Designing a minibinder against RecX

The starting design is a 71-residue minibinder that rests its third and fourth helices, along with an acidic loop, against an arginine-rich face of the regulatory protein RecX.

Target sequence: MSTQEATPRDDAIRLLARRDYSRSELMSRLAARGHAPDDIASLLDALADEGLQSDARFAEQFVRSRLSRGQGAMKIRAELGARGVTDEVAREALEGEAPDWHRLACEALAKRFDSPGRDPRERAKRERFLASRGFDFEQVRHAMAHAWENTR

Starting binder: MSEAERRYREQRRRYEEFVASGGLAAAEASLDGDDDDESPPAQFVHFFRTFKAAFDAGNETLSFDLYRAEQ

All structures and outcomes here come from computed predictions of the interface, and no affinity has been measured.

The binder's loop meets target Arg19 through Asp37 and a Glu38 salt bridge. On helix 3, Gln43 leans on target Arg18, while His46 hydrogen-bonds to the backbone of target Leu16 and lies along Ala17 through Asp20. On helix 4, Asp65 and Arg68 pair with target Arg9 and Asp10, and Asp65, Leu66 and Ala69 cover target Ile13, Ala17 and Arg14, respectively.

The first design combines the binder changes Asp35→Glu, Phe47→Met and Asp65→Tyr. Together they push predicted binding sharply downward, leaving no reliable pose. Asp35 had no steady contact and Phe47 only grazed target Ala17. Tyrosine cannot replace Asp65's salt bridge to target Arg9, a plausible cost, though no single change can be blamed.

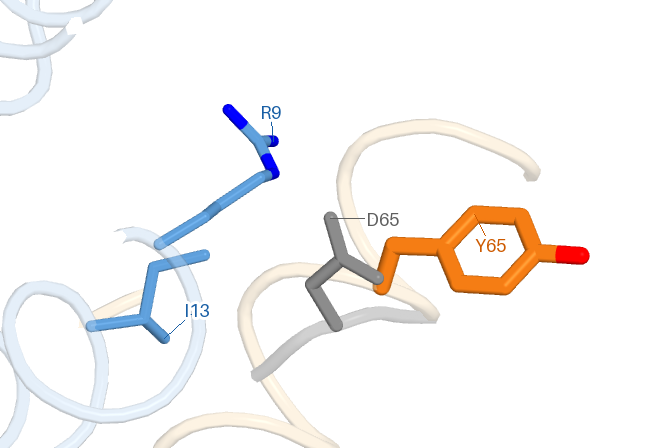
Asp65→Tyr laid onto the earlier pose near target Arg9 and Ile13, with the old side chain gray, the new one orange and target residues blue. In every panel, a dashed line is a polar contact in that particular model; only those that persist from model to model count as bonds in the text.

Gln43→Tyr is predicted to be strongly affinity-reducing. The glutamine lay against target Arg18, and with tyrosine the complex cannot be modelled confidently. Aromatic rings often stack well on arginine, but this spot may lack the room.

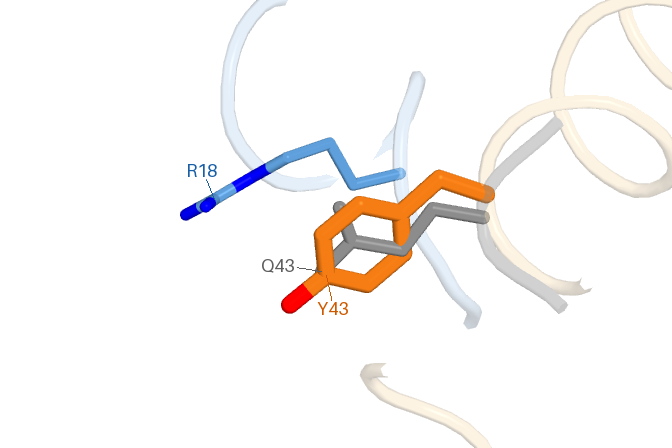
Gln43→Tyr beside target Arg18.

For His46→Trp, the predicted outcome is a large loss of affinity. No dependable pose remains. Histidine combined a hydrogen bond to the backbone of target Leu16 with close packing along the following residues, a fit the larger indole probably cannot reproduce.

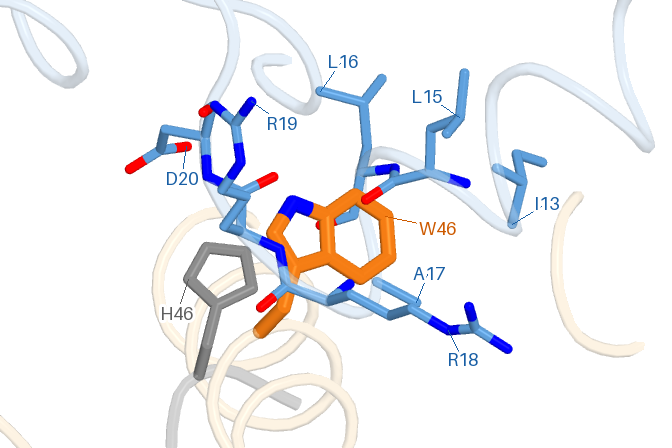
His46→Trp laid onto the earlier pose, with target Leu16 through Asp20.

With Ala42→Ser, predicted affinity falls steeply, and the binder's placement becomes uncertain. Ala42 had no steady target contact, so the interface offers no explanation. Serine favors helices less than alanine and might unsettle helix 3.

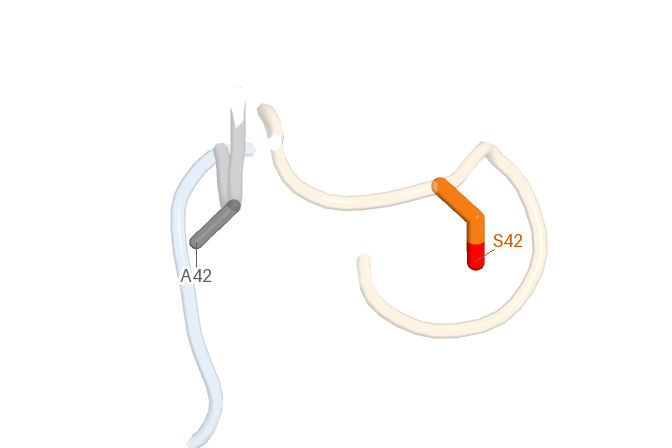
Ala42→Ser laid onto the earlier pose, with no target residue close enough to draw.

Following Asp37→Gln, predicted binding is enhanced, making this the best design so far. Aspartate packed against target Arg19, whereas glutamine only brushes that residue and a few others. Binder Asp35 now reaches target Ser65 and forms a salt bridge with target Arg69, although binder Leu66 leaves target Ala17. The benefit may come from a repositioned loop.

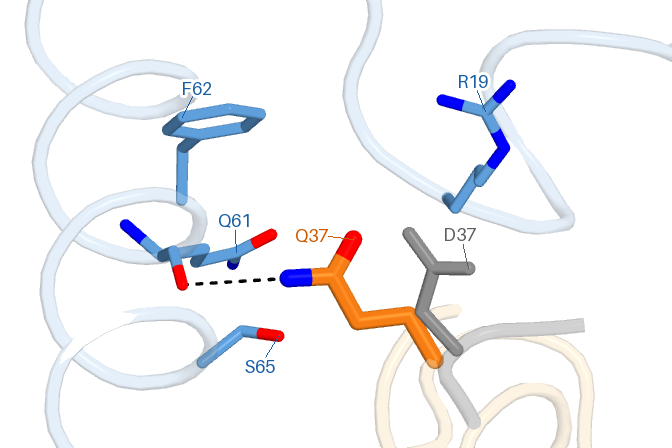
Asp37→Gln among target Arg19, Gln61, Phe62 and Ser65.

With Leu31→Ala, Asp35→Pro and Glu70→Trp added, the modelled complex is far more favorable than the best design so far, and all three are carried forward. The pose shifts. Asp35's polar contacts with target Ser68 and Arg69 give way to a proline that nestles against target Phe58, Gln61 and Phe62, its backbone hydrogen-bonding to target Arg19. Trp70 lies on target Arg18, where glutamate made no steady contact, and position 31 remains uninvolved. Binder Leu66 regains target Ala17, while binder Glu38 loses its salt bridge. Both new rings suit their surroundings, but the credit belongs to the set.

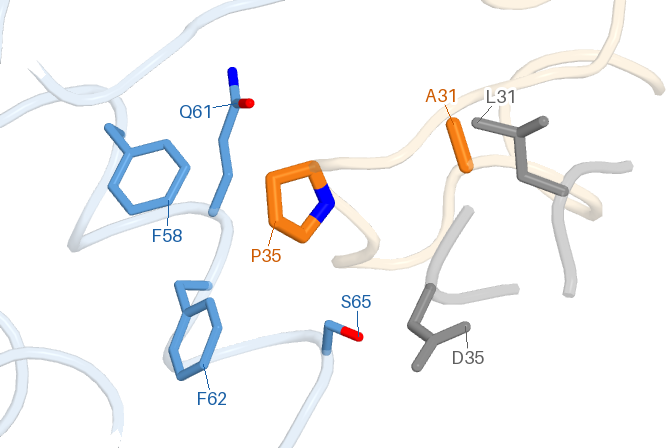
Asp35→Pro and Leu31→Ala, with the old binder laid onto the new pose near target Phe58, Gln61, Phe62 and Ser65.

Next, Gly33→Arg, Leu62→Val and Ala69→Leu drive predicted binding far downward. Gly33's backbone hydrogen bond to target Ser65 disappears, and binder Pro35 loses its hold on target Arg19 and Phe58. Val62 keeps target Leu52 and adds Glu50, while Leu69 keeps target Ile13 and Arg14 and adds Asp10. That extra packing may not repay the disturbed loop, though the changes cannot be separated.

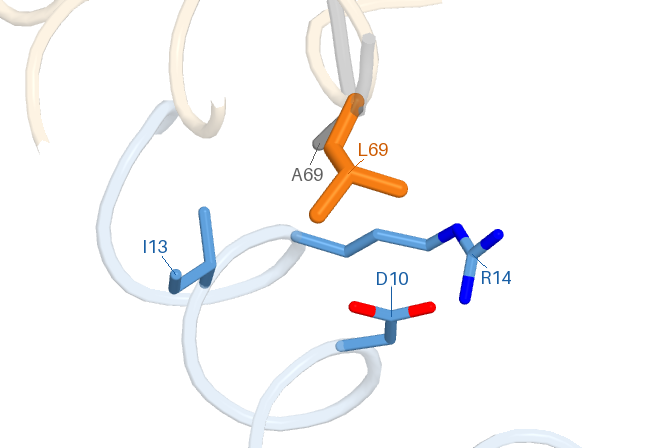
Ala69→Leu beside target Asp10, Ile13 and Arg14.

Leu62→Arg is computed to weaken affinity greatly. The leucine sat against target Leu52; arginine instead forms a salt bridge and a hydrogen bond with target Glu50. Binder Asp36 gains target Ser65 and Arg69, but Pro35 again loses target Arg19 and Phe58. The new polar contacts apparently do not compensate for the lost packing and loop hold.

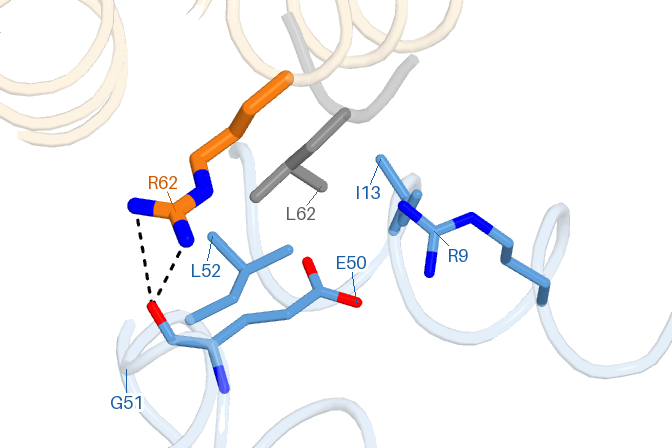
Leu62→Arg near target Glu50, Gly51 and Leu52.

For Asp36→Tyr, Phe47→Lys and Leu62→Ala together, the prediction is a severe loss of affinity, without a trustworthy pose. Asp36 formed salt bridges with target Arg19 and Arg83, Phe47 covered target Ala17, and Leu62 touched target Leu52. Removing an acid, putting a charge by a nonpolar patch and trimming a hydrophobic contact could each contribute.

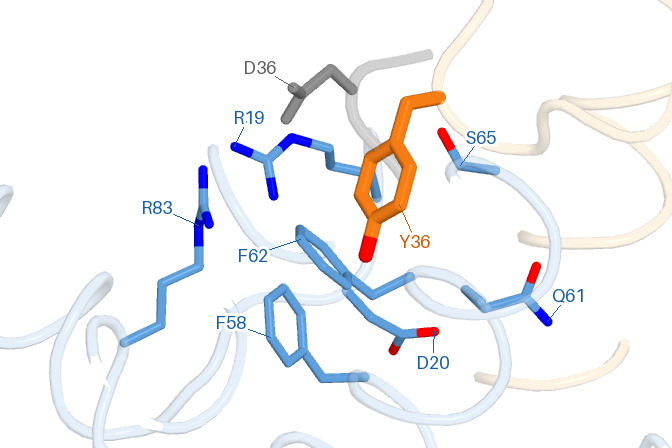
Asp36→Tyr with target Arg19, Phe58, Phe62 and Arg83.

With Gly33→Val, expected affinity drops a long way. The backbone hydrogen bond to target Ser65 is lost, and valine merely grazes target Gln61. New contacts elsewhere, including binder Glu38's salt bridge to target Arg19, do not rescue it. Since arginine here also lost that hydrogen bond, the loop may need a backbone shape that glycine adopts most easily.

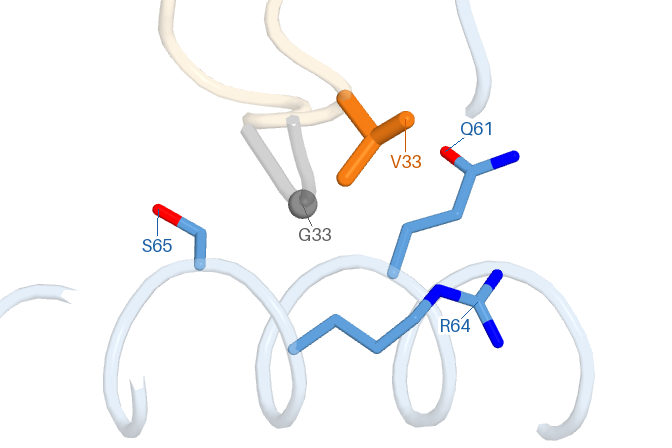
Gly33→Val near target Gln61, Arg64 and Ser65.

Following Leu66→Phe, predicted binding is greatly reduced, and no clear pose emerges. Leucine fitted among target Ile13, Ala17 and Leu52. Phenylalanine is also hydrophobic, so its larger, flatter shape is the likely problem.

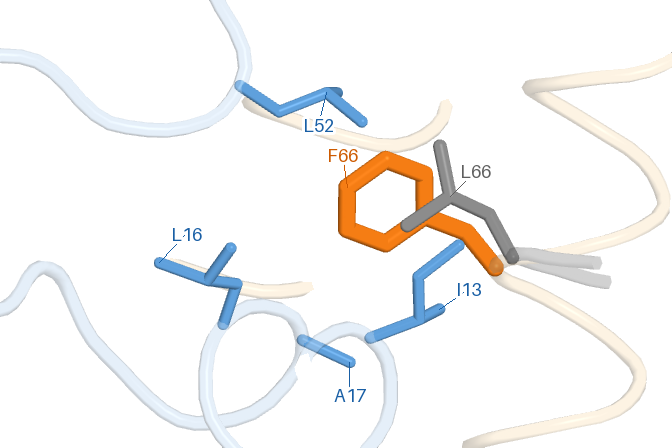
Leu66→Phe among target Ile13, Leu16, Ala17 and Leu52.

The Arg68→Asn variant is modelled to bind about as favorably as the best design so far, and is not kept. The salt bridge to target Asp10 vanishes, while binder Ala69 gains a backbone hydrogen bond to target Arg18. Either the bridge contributes little or the new bond offsets it.

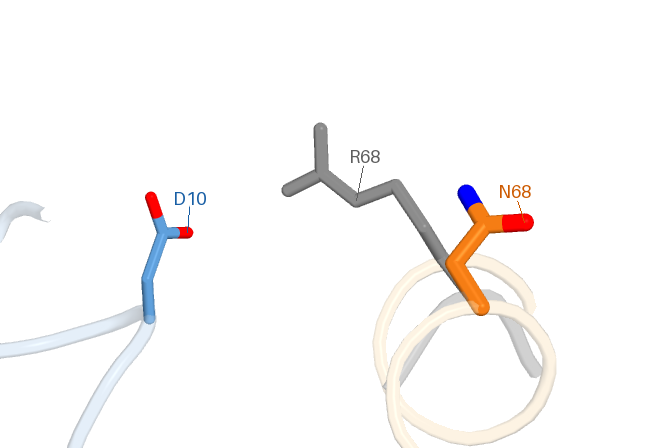
Arg68→Asn beside target Asp10.

Pro35→Val sends predicted binding sharply downward. Valine gives up target Phe58, Gln61, Phe62 and Arg19 for a backbone hydrogen bond to target Ser65 and packing on Ser68, even as binder Glu38 regains Arg19. This single change shows that proline matters in this design, perhaps because its ring both stiffens the loop and fits the aromatic patch.

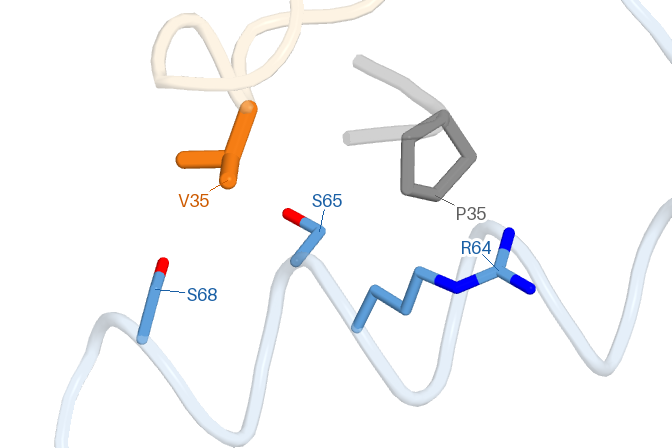
Pro35→Val, with the old binder laid onto the new pose near target Arg64, Ser65 and Ser68.

The combination of Asp34→Glu, Asp65→His and Ala69→Gly is predicted to be heavily affinity-reducing, with no convincing pose. Asp34 barely reached target Ser65. Histidine removes the negative charge facing target Arg9, and glycine removes the methyl group against target Ile13 and Arg14, possibly loosening helix 4 too. Their separate costs are unknown.

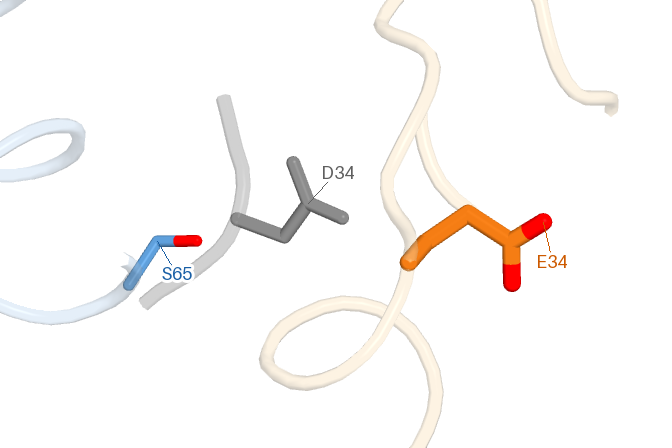
Asp34→Glu laid onto the earlier pose beside target Ser65.

For Phe47→Leu, the computed outcome is a loss of affinity. Leucine still touches target Ala17, but binder Ala69 leaves target Ile13 and binder Trp70 leaves target Arg18. The phenyl ring may help position helix 4.

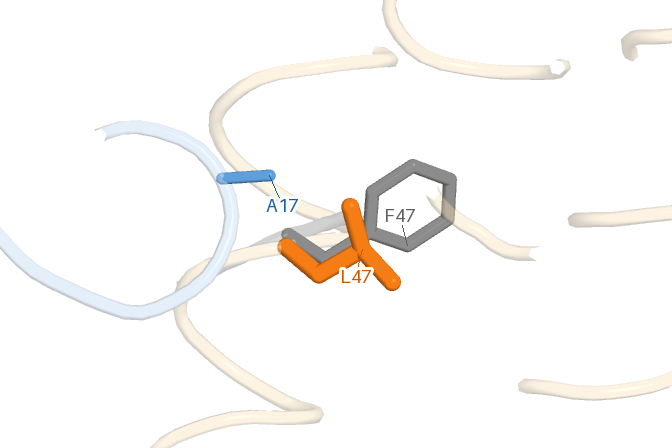
Phe47→Leu against target Ala17.

With Gln37→Asp, predicted affinity rises, and this return to the starting residue is kept. Glutamine only grazed target Arg19, and aspartate has no steady contact. Binder Glu38 recovers its salt bridge to target Arg19 and Ala69 gains a backbone hydrogen bond to target Arg18, while binder Leu62 leaves target Leu52. Since the opposite change helped before the pose shifted, position 37 seems to act indirectly, depending on its surroundings.

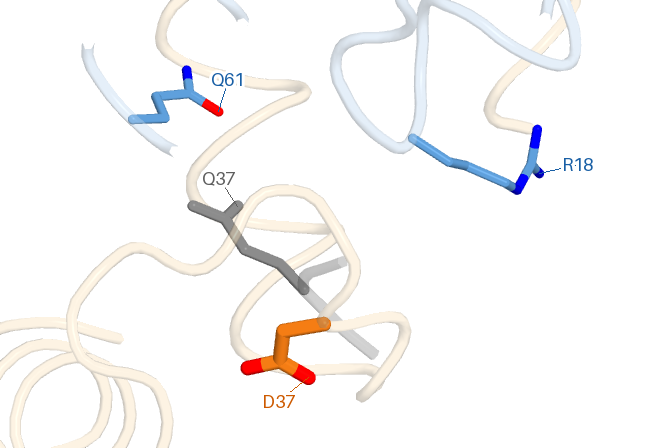
Gln37→Asp near target Arg18 and Gln61.

Following Asp32→Val, Thr61→Ile and Ala69→Lys, predicted binding is much reduced. Val32 trades a hydrogen bond to target Ser68 for packing on Ser65, and Ile61 loses a faint touch on target Arg9. Lys69 pairs with target Asp10, which binder Arg68 releases, but also brings positive charge close to target Arg14. That repulsion and the lost hydrogen bond are both plausible causes.

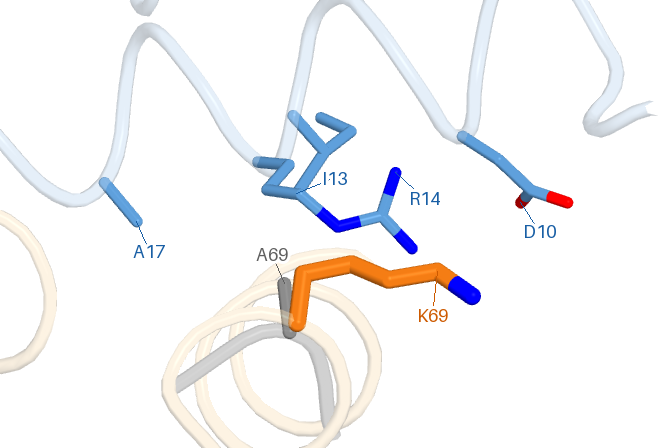
Ala69→Lys among target Asp10, Ile13, Arg14 and Ala17.

The best design overall carries Leu31→Ala, Asp35→Pro and Glu70→Trp, with Asp37 restored. It is predicted to bind far better than the start, through a confidently modelled interface.

Final binder: MSEAERRYREQRRRYEEFVASGGLAAAEASADGDPDDESPPAQFVHFFRTFKAAFDAGNETLSFDLYRAWQ

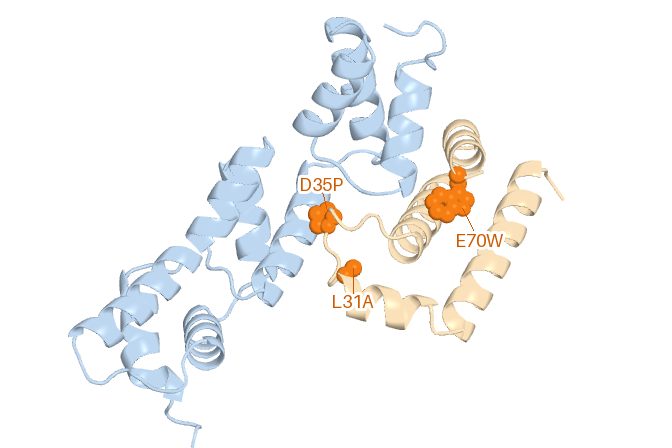
The final complex, with the target pale blue, the binder pale orange and side chains that differ from the start as orange spheres.

Against RecX, the predictions favor an acidic loop with a well-defined shape. Binder Gly33 appears to allow that shape, and Pro35 sits on target Phe58 and Phe62. Asp34, Asp36 and Glu38 supply negative charge to target Arg19, Arg66, Arg69 and Arg83, while Asp32 hydrogen-bonds to target Ser68.

On the binder's helices, the predictions favor closely fitted side chains: histidine at 46 for the backbone of target Leu16, phenylalanine at 47 over target Ala17, and leucine at 66 among target Ile13, Ala17 and Leu52. Gln43 and Trp70 lie against target Arg18. An acid at 65 facing target Arg9 and alanine at 69 also look worth keeping, though these were only altered alongside other changes. Binder Arg68 appears replaceable.

The models argue against larger aromatics at binder positions 43, 46 and 66, serine at 42, arginine at 62, and replacing Gly33 or Pro35. A new salt bridge is a poor trade, by these predictions, when it comes with the loss of the loop's hold on the target.